Designing a nanobody against a BrnT family toxin

We start with a nanobody of 126 residues, modelled against a BrnT family toxin from an Anaerolineales bacterium. It sits with all three CDR loops and one face of its framework on the toxin. Every structure and binding effect described here is computed, and none is measured.

The target: MQSIEIVIIELLWDDWNIEHIARHDVVPDEVELSLTDEHAVFLKAKENRVMVLGRAGDRLISTVMNEQATKGQYYVITARDMSKKERAFYRAQKGKHDE

The starting design: QVQLQESGGGLVAAGGSLRLSCAASGNTSSIEINGWYRQAPGKERELVASIFSSGRTNYADSVKGRFTISRDNAKNTVYLAMASLKPEDTAVYYCAAIEGVRFGDDGEASPRKFYWGQGTQVTVSS

Predicted structure:
């Protein structure tokens, strides 16, 4: 009862959020790839929001998305390169995993 | 709980093709994503391609247009079709089955559970 399982089946893309993340030089494929990073970090935020810190190629991406009415569907609110604090957190978590 | 068996690796000339297979056994009901990863000597393991339960696929930039991931649900098998192979593609290829994310009370998820195959060597000669 303590854990909440998040099933991410599909990310939802429209012209608005594609153009929004393009302002940060991010494309949908990079966001999609970052979800499968072996060391990706998932953080639950307010309401139905989820933040993902993950690697796409050599790039470290921070994504915020929220669950839609259909379970497993997430709308990408924004995505950008990780901030300094986010990179530090990501590397710290990855260091724990390396052992 | 989930066991994965890769096959199809080997030695191939540059420009050639290979098809990797990954047969899954055990209880796969919790698997959200299947993927192919690779590790070249001295490098970290990297994502090559992934396929979600919805059928959506994703590819590393280095393999786009040359590799295709697919899934045969009836055979519980995932494939990686590799074409136009380059020496840079030389690596051990691992298939992975990846469970959904679970959050704890602190709002931080445990690392996703990855089930890994044993790996299959792909060597591309110039």
């Amino acid at each position: 009862m303590q854990s909440i399982e998040i099933v991410i089946i599909e990310l939802l893309w429209d012209d608005w959020n594609i153009e929004h993340i393009a302002r940060h030089d991010v494309v949908p494929d990079e966001v999609e790839l970052s979800l499968t990073d072996e060391h990706a970090v998932f953080l639950k935020a307010k309401e139905n929001r989820v933040m993902v810190l993950g690697r796409a190629g050599d790039r470290l991406i921070s994504t915020v998305m929220n669950e839609q009415a259909t379970k497993g569907q997430y709308y990408v609110i924004t995505a950008r390169d990780m901030s300094k604090k986010e990179r530090a957190f990501y590397r710290a978590q990855k260091g724990k995993h390396d052992e | 709980q989930v066991q994965l068996q890769e096959s199809g690796g080997g030695l191939v000339a540059a420009g050639g093709s290979l098809r990797l297979s990954c047969a899954a056994s055990g209880n796969t009901s919790s698997i959200e994503i299947n993927g192919w990863y690779r590790q070249a000597p001295g490098k970290e393991r990297e994502l090559v391609a992934s396929i979600f339960s919805s059928g959506r696929t994703n590819y590393a930039d280095s393999v786009k247009g040359r590799f295709t991931i697919s899934r045969d649900n009836a055979k519980n098998t995932v494939y990686l079709a590799m074409a136009s192979l380059k020496p840079e593609d030389t690596a051990v290829y691992y298939c992975a089955a990846i469970e959904g994310v679970r959050f704890g009370d602190d709002g931080e998820a445990s690392p996703r559970k990855f089930y890994w195959g044993q790996g299959t060597q792909v060597t591309v000669s110039s």

Numbering runs sequentially along each chain, with no antibody scheme. CDR1 and CDR2 meet the target around Val7 to Glu10 and the helix from Asp29 to Thr36. CDR3 pairs backbones with the target's N-terminal loop and the strand carrying Phe42, while the framework adds salt bridges. Edits are always in the binder, and each variant is made from the best design so far, which we call the reference.

1. We begin with Arg56Asn in CDR2. The arginine forms salt bridges with target Glu10 and Glu32 and hydrogen bonds to the backbone of target Leu11. The edit is predicted to be harmless. Asn56 only grazes target Glu32, which suggests that those salt bridges add little net benefit. With nothing gained, the starting design remains the reference.

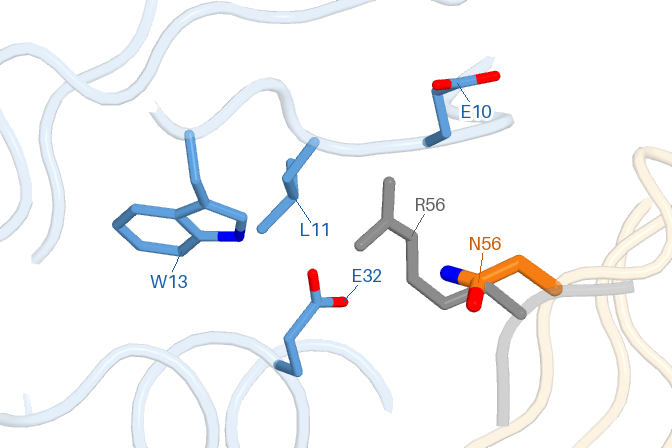
Arg56Asn, with the old side chain in gray, the new one in orange, and target Glu10, Leu11, Trp13 and Glu32 in blue. Each close-up shows one of several predicted models, with close polar atoms joined by dashes; the text counts only contacts that most of the models share.

2. Arg56Tyr replaces the same salt-bridging arginine with an aromatic ring. This variant underperforms in silico and is dropped. Tyr56 rests against target Glu32 and hydrogen bonds to it, but binder Ile33 and Ser50 leave target Thr36, and binder Asp61 nears the like-charged target Asp29. Since asparagine is tolerated, the rigid ring is a likelier cause than the lost charge.

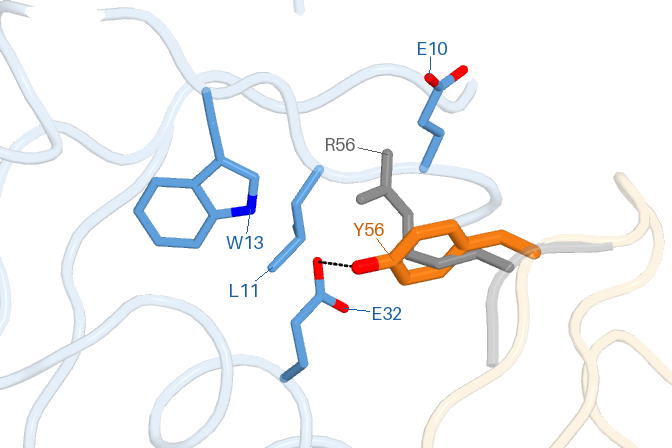
Arg56Tyr beside target Glu10, Leu11, Trp13 and Glu32.

3. Next comes Ser30Asn + Arg112Gln + Phe114His. Ser30 has no steady partner, Arg112 touches target Phe42 and the Leu35 backbone, and Phe114 lies against target Glu38. The combination is predicted to diminish binding sharply, and we discard it. The binder can no longer be placed reliably, so contacts cannot tell us which edit is responsible.

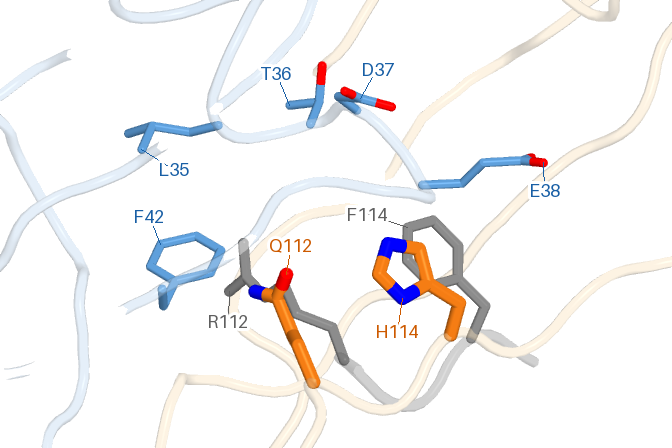
Arg112Gln and Phe114His near target Leu35 to Glu38 and Phe42.

4. Gly107Tyr adds a side chain to a CDR3 glycine that pairs backbones with target Lys44. Predicted binding is about unchanged, and the reference stays. Tyr107 now leans on that lysine, and a backbone bond appears between binder Ser110 and target Phe42. The loop seems to trade one hold for another.

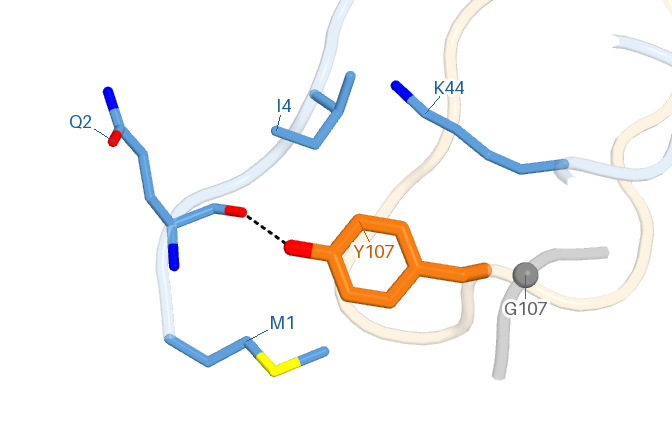
Gly107Tyr with target Met1, Gln2, Ile4 and Lys44.

5. Phe52Leu + Arg56Thr + Arg102Gly changes the ring on target Ile9, the arginine bridging target Glu10 and Glu32, and the arginine against target Glu5. The result is a far poorer predicted binder, which we leave behind. No dependable pose emerges. Shrinking three contact residues at once may remove too much surface, but we cannot separate their effects.

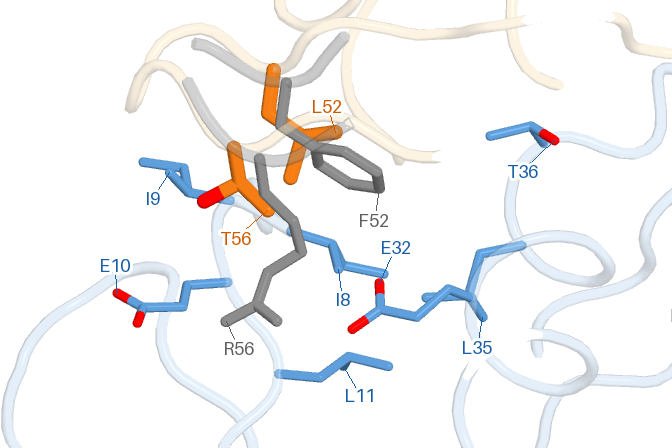
Phe52Leu and Arg56Thr among target Ile8 to Leu11, Glu32 and Thr36.

6. Consider Glu32Arg + Val101Ile + Asp105Asn. The binder's own Glu32 touches target Val7 and Ile8, Val101 meets target Ile6 and Phe42, and Asp105 brushes target Gln2. In silico this is a draw, so the reference holds. Arg32 forms a salt bridge with target Glu5, Ile101 keeps the valine's contacts, and Asn105 reaches target Met1. Packing lost along the target helix may offset these gains.

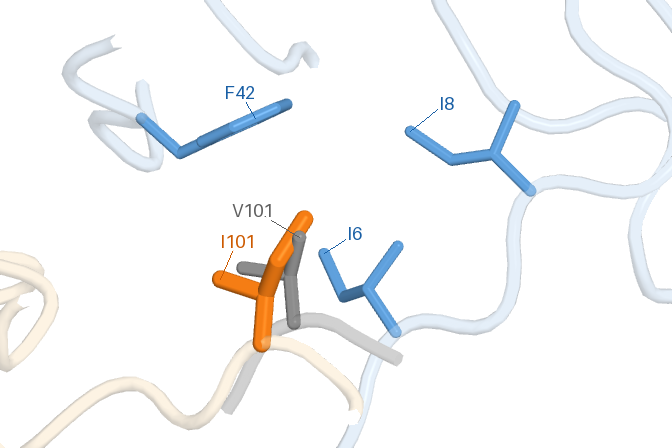
Val101Ile next to target Ile6, Ile8 and Phe42.

7. In Ala109Asp + Phe114Met, the alanine starts out against target Phe42, backbones paired, and the phenylalanine against target Glu38. The pair is predicted to be harmful and is not kept. Met114 retains its partner, but Asp109 shifts to target Leu43 and Gln93, and the backbone bonds to target Phe42 and Lys44 disappear. Weaker pairing with the strand is a plausible cause.

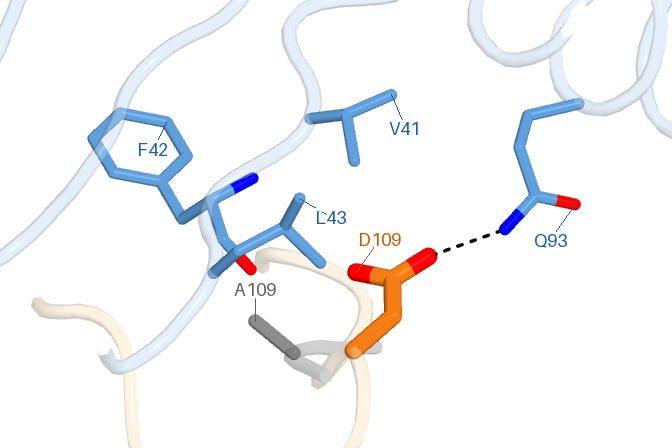
Ala109Asp with target Val41, Phe42, Leu43 and Gln93.

8. Arg56Tyr + Tyr59Leu removes the salt bridges to target Glu10 and Glu32 and changes a tyrosine that scarcely reaches target Leu33. It underperforms badly in silico and is set aside. There is no trustworthy pose to inspect. Arg56Tyr alone costs less, so Tyr59 may help support the binder's own structure.

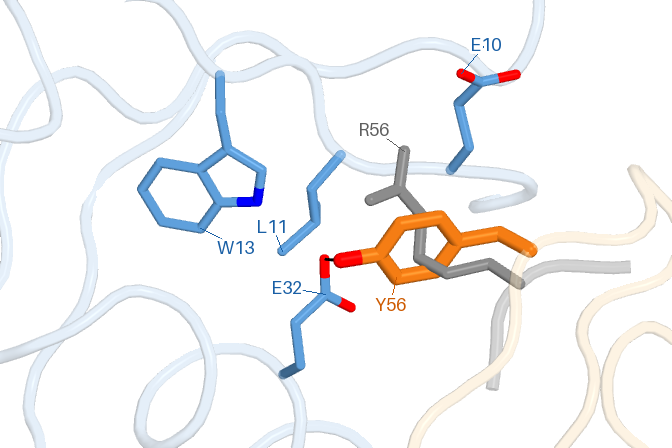
Arg56Tyr from this pair, near target Glu10, Leu11, Trp13 and Glu32.

9. Ile33Phe enlarges a CDR1 residue that rests on target Thr36. The edit is predicted to boost binding, and this variant becomes the reference. Phe33 keeps that contact and binder Phe52 joins it, although binder Leu47 loses target Leu33. The two rings probably enclose the threonine more snugly.

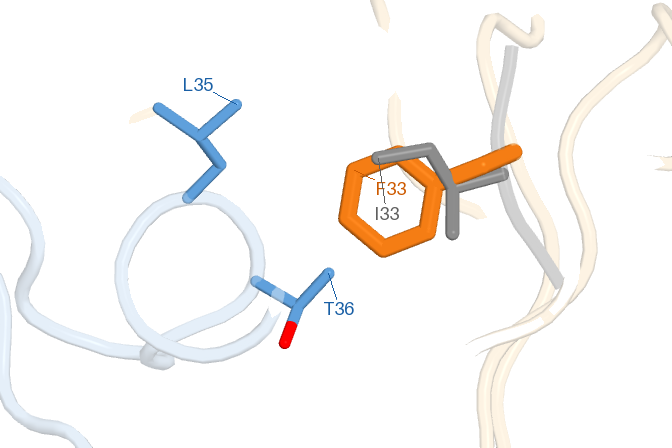
Ile33Phe beside target Leu35 and Thr36.

10. Now take Ser54Ala + Gly107Val + Pro111Arg. Ser54 lightly touches target Ile9, Gly107 pairs backbones with target Lys44, and Pro111 sits against target His97. The variant outperforms the reference in silico, so all three edits carry forward. Arg111 keeps the histidine contact and hydrogen bonds to the backbone of target Gln93, while Ala54 and Val107 make only glancing contacts. Binder Ser110 pairs with target Phe42, and binder Ala109 meets target Phe89. A better seated CDR3 may explain the gain, though no edit is isolated.

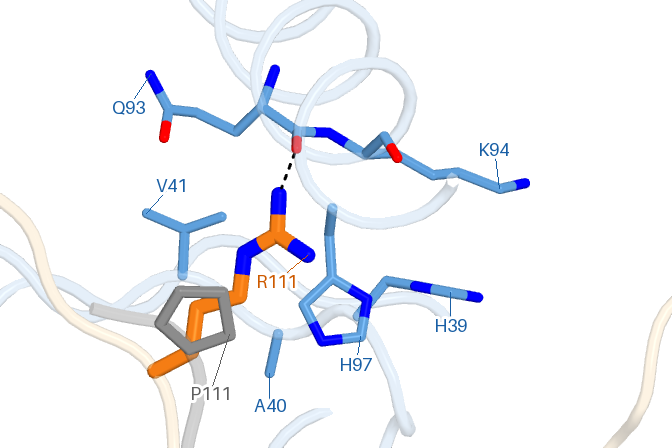
Pro111Arg among target His39 to Val41, Gln93, Lys94 and His97.

11. Phe33Asn + Asn58Lys + Arg102Trp alters residues touching target Thr36, Glu32 and Glu5, respectively. The set is predicted to be very harmful, and we keep the reference. Lys58 gains a salt bridge with target Glu32, but Trp102 loses the one with target Glu5, and neither Asn33 nor binder Phe52 holds target Thr36. Uncovering that threonine is likely part of the cost.

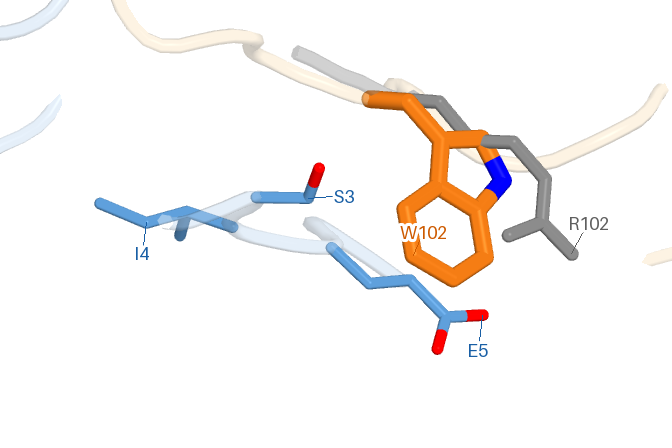
Arg102Trp alongside target Ser3, Ile4 and Glu5.

12. With Gly104Asp + Glu108Ala + Phe114Tyr we stay within CDR3. Gly104 skims target Gln2, Glu108 pairs backbones with target Lys44, and Phe114 covers target Glu38. The edits are predicted to be harmless, but bring no gain and are not retained. Ala108 preserves the backbone bond, Asp104 remains peripheral, and Tyr114 hydrogen bonds to the backbone of target Thr36 and Asp37. CDR2 loses packing against target Glu32, perhaps cancelling any benefit.

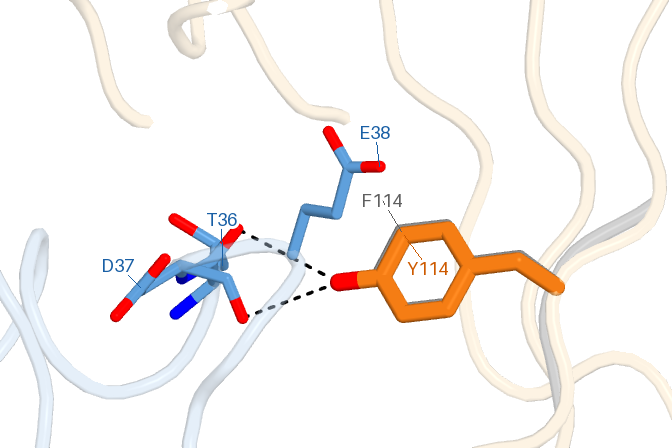
Phe114Tyr with target Thr36, Asp37 and Glu38.

13. Gly100Leu + Glu108Ala + Phe114His changes a glycine just within reach of target Ile6, along with the same partners of target Lys44 and Glu38. We get a much poorer predicted binder and discard it. Leu100 meets target Glu5, the other two keep their contacts, and binder Glu32 leaves target Val7. These small shifts do not explain so large a drop.

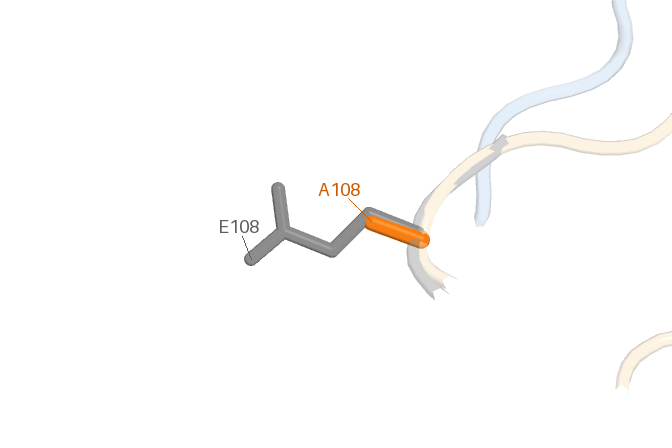
Glu108Ala, with no target residue close enough to be drawn.

14. We return to Arg56Asn in the current reference, where the arginine forms a salt bridge with target Glu32 and bonds to the backbone of target Ile9. Predicted binding hardly moves, and Arg56 stays. Asn56 merely brushes target Ile9, again suggesting that the arginine's contacts are dispensable.

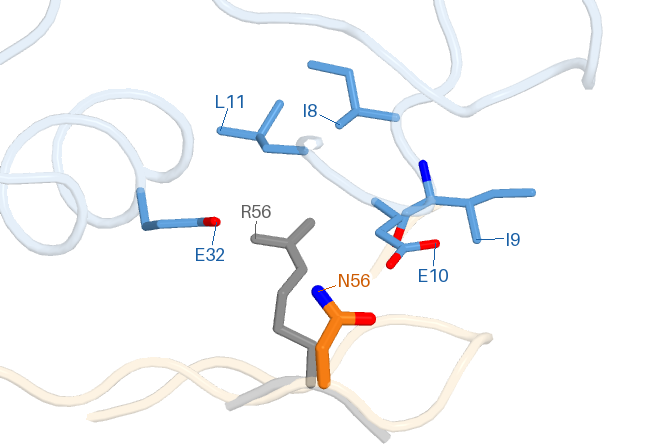
Arg56Asn near target Ile8 to Leu11 and Glu32.

15. The edits here are Glu32Arg + Ser110Val + Arg111Pro. Binder Glu32 touches target Val7 and Ile8, Ser110 pairs with target Phe42, and Arg111 holds target Gln93 and His97. Together the edits are predicted to diminish binding, and none is kept. Arg32 retains only target Val7, Val110 has no stable contact, and Pro111 just grazes target His97. The loss of hydrogen bonds to the target backbone at all three sites is a likely reason.

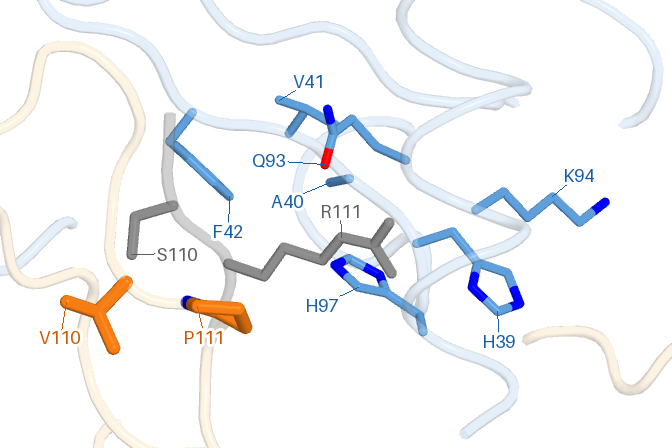
Ser110Val and Arg111Pro facing target His39 to Phe42, Gln93 and His97.

16. Gly100Asp + Phe103His changes the glycine near target Ile6 and a phenylalanine that nestles among target Ile6, Phe42, Leu43 and Lys44 while pairing backbones with target Ile4. This variant underperforms by a wide margin in silico and is dropped. Its placement is too uncertain to read contacts from. A polar ring may suit that largely hydrophobic patch poorly, or position 100 may need glycine, since both variants that replace it fare badly.

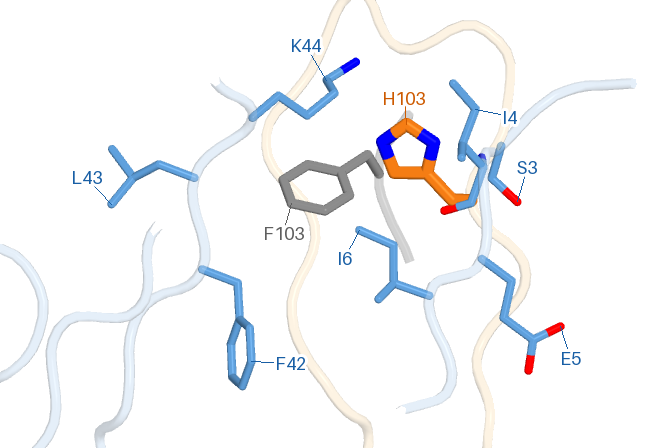
Phe103His laid onto the reference's pose, with target Ser3 to Ile6 and Phe42 to Lys44.

17. Glu32Gly + Arg112Gln removes the side chain lying on target Val7 and Ile8 and shortens the one touching target Leu35 and Phe42. The pair is predicted to boost binding greatly and gives us a new reference. Gln112 keeps the arginine's contacts, while Gly32 only skims the target. Binder Ser53 now meets target Ile9, and binder Ala54 pairs backbones with it, although binder Phe103 loses its bond to target Ile4. Removing the side chain may let CDR2 settle closer.

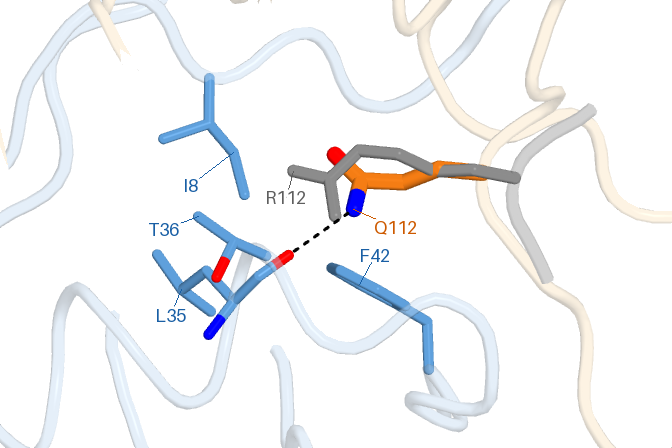
Arg112Gln with target Ile8, Leu35, Thr36 and Phe42.

18. Gly32Gln puts a side chain where the glycine lightly touches target Val7, Ile8 and Ile9. The edit is predicted to be harmful, so glycine stays. Gln32 recovers the contacts of the original glutamate, but binder Phe52 and Ala54 lose their hold on target Ile9. This single edit supports the inference that room for CDR2 is worth more than direct contacts at position 32.

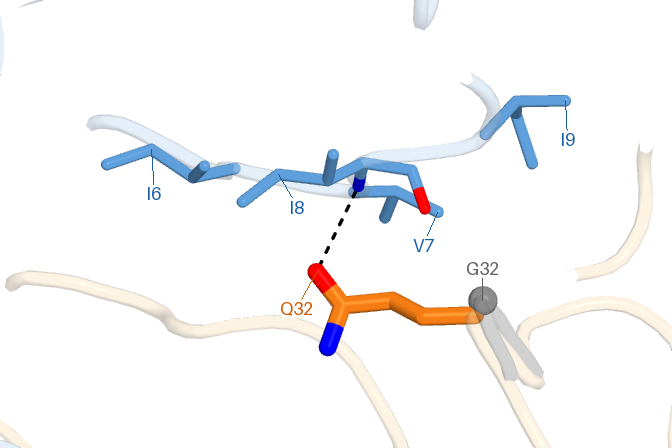
Gly32Gln beside target Ile6, Val7, Ile8 and Ile9.

The best design overall is variant 17, carrying Glu32Gly + Ile33Phe + Ser54Ala + Gly107Val + Pro111Arg + Arg112Gln. It is a far better predicted binder than the starting design, and its interface is modelled with confidence.

Its sequence: QVQLQESGGGLVAAGGSLRLSCAASGNTSSIGFNGWYRQAPGKERELVASIFSAGRTNYADSVKGRFTISRDNAKNTVYLAMASLKPEDTAVYYCAAIEGVRFGDDVEASRQKFYWGQGTQVTVSS

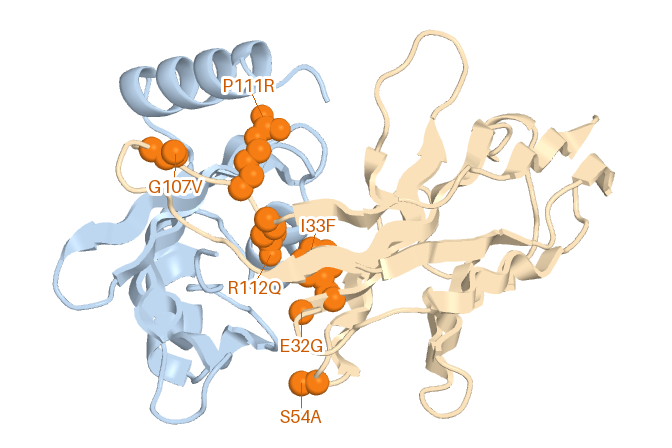
The final complex, with the target in pale blue, the binder in pale orange and the side chains that differ from the start as orange spheres.

So what does this target want? The predictions favor hydrophobic packing combined with hydrogen bonds to its exposed backbone. In CDR1 and CDR2, that means aromatic Phe33 and Phe52 over target Thr36, and glycine at binder position 32, which appears to let Ala54 pair with target Ile9. In CDR3, hydrophobic Val101 and Phe103 cover target Ile6 and Phe42, and Ser110 pairs with the target strand. The long polar side chains of binder Arg111 and Gln112 reach the backbone at target Gln93 and Leu35, though neither is tested alone. Framework salt bridges to target Asp29, Glu38 and Lys94 are present at both start and finish, and their worth is untested.

The predictions argue against a long side chain at binder position 32 and against tyrosine at 56, where positive charge seems optional. With less certainty, because the edits come in groups, they also discourage replacing binder Gly100, making position 33 or 103 polar, and disturbing the backbone pairing around 109 and 110. Added salt bridges bring no evident predicted gain here, so a close fit of backbone and nonpolar surface looks like the better guide.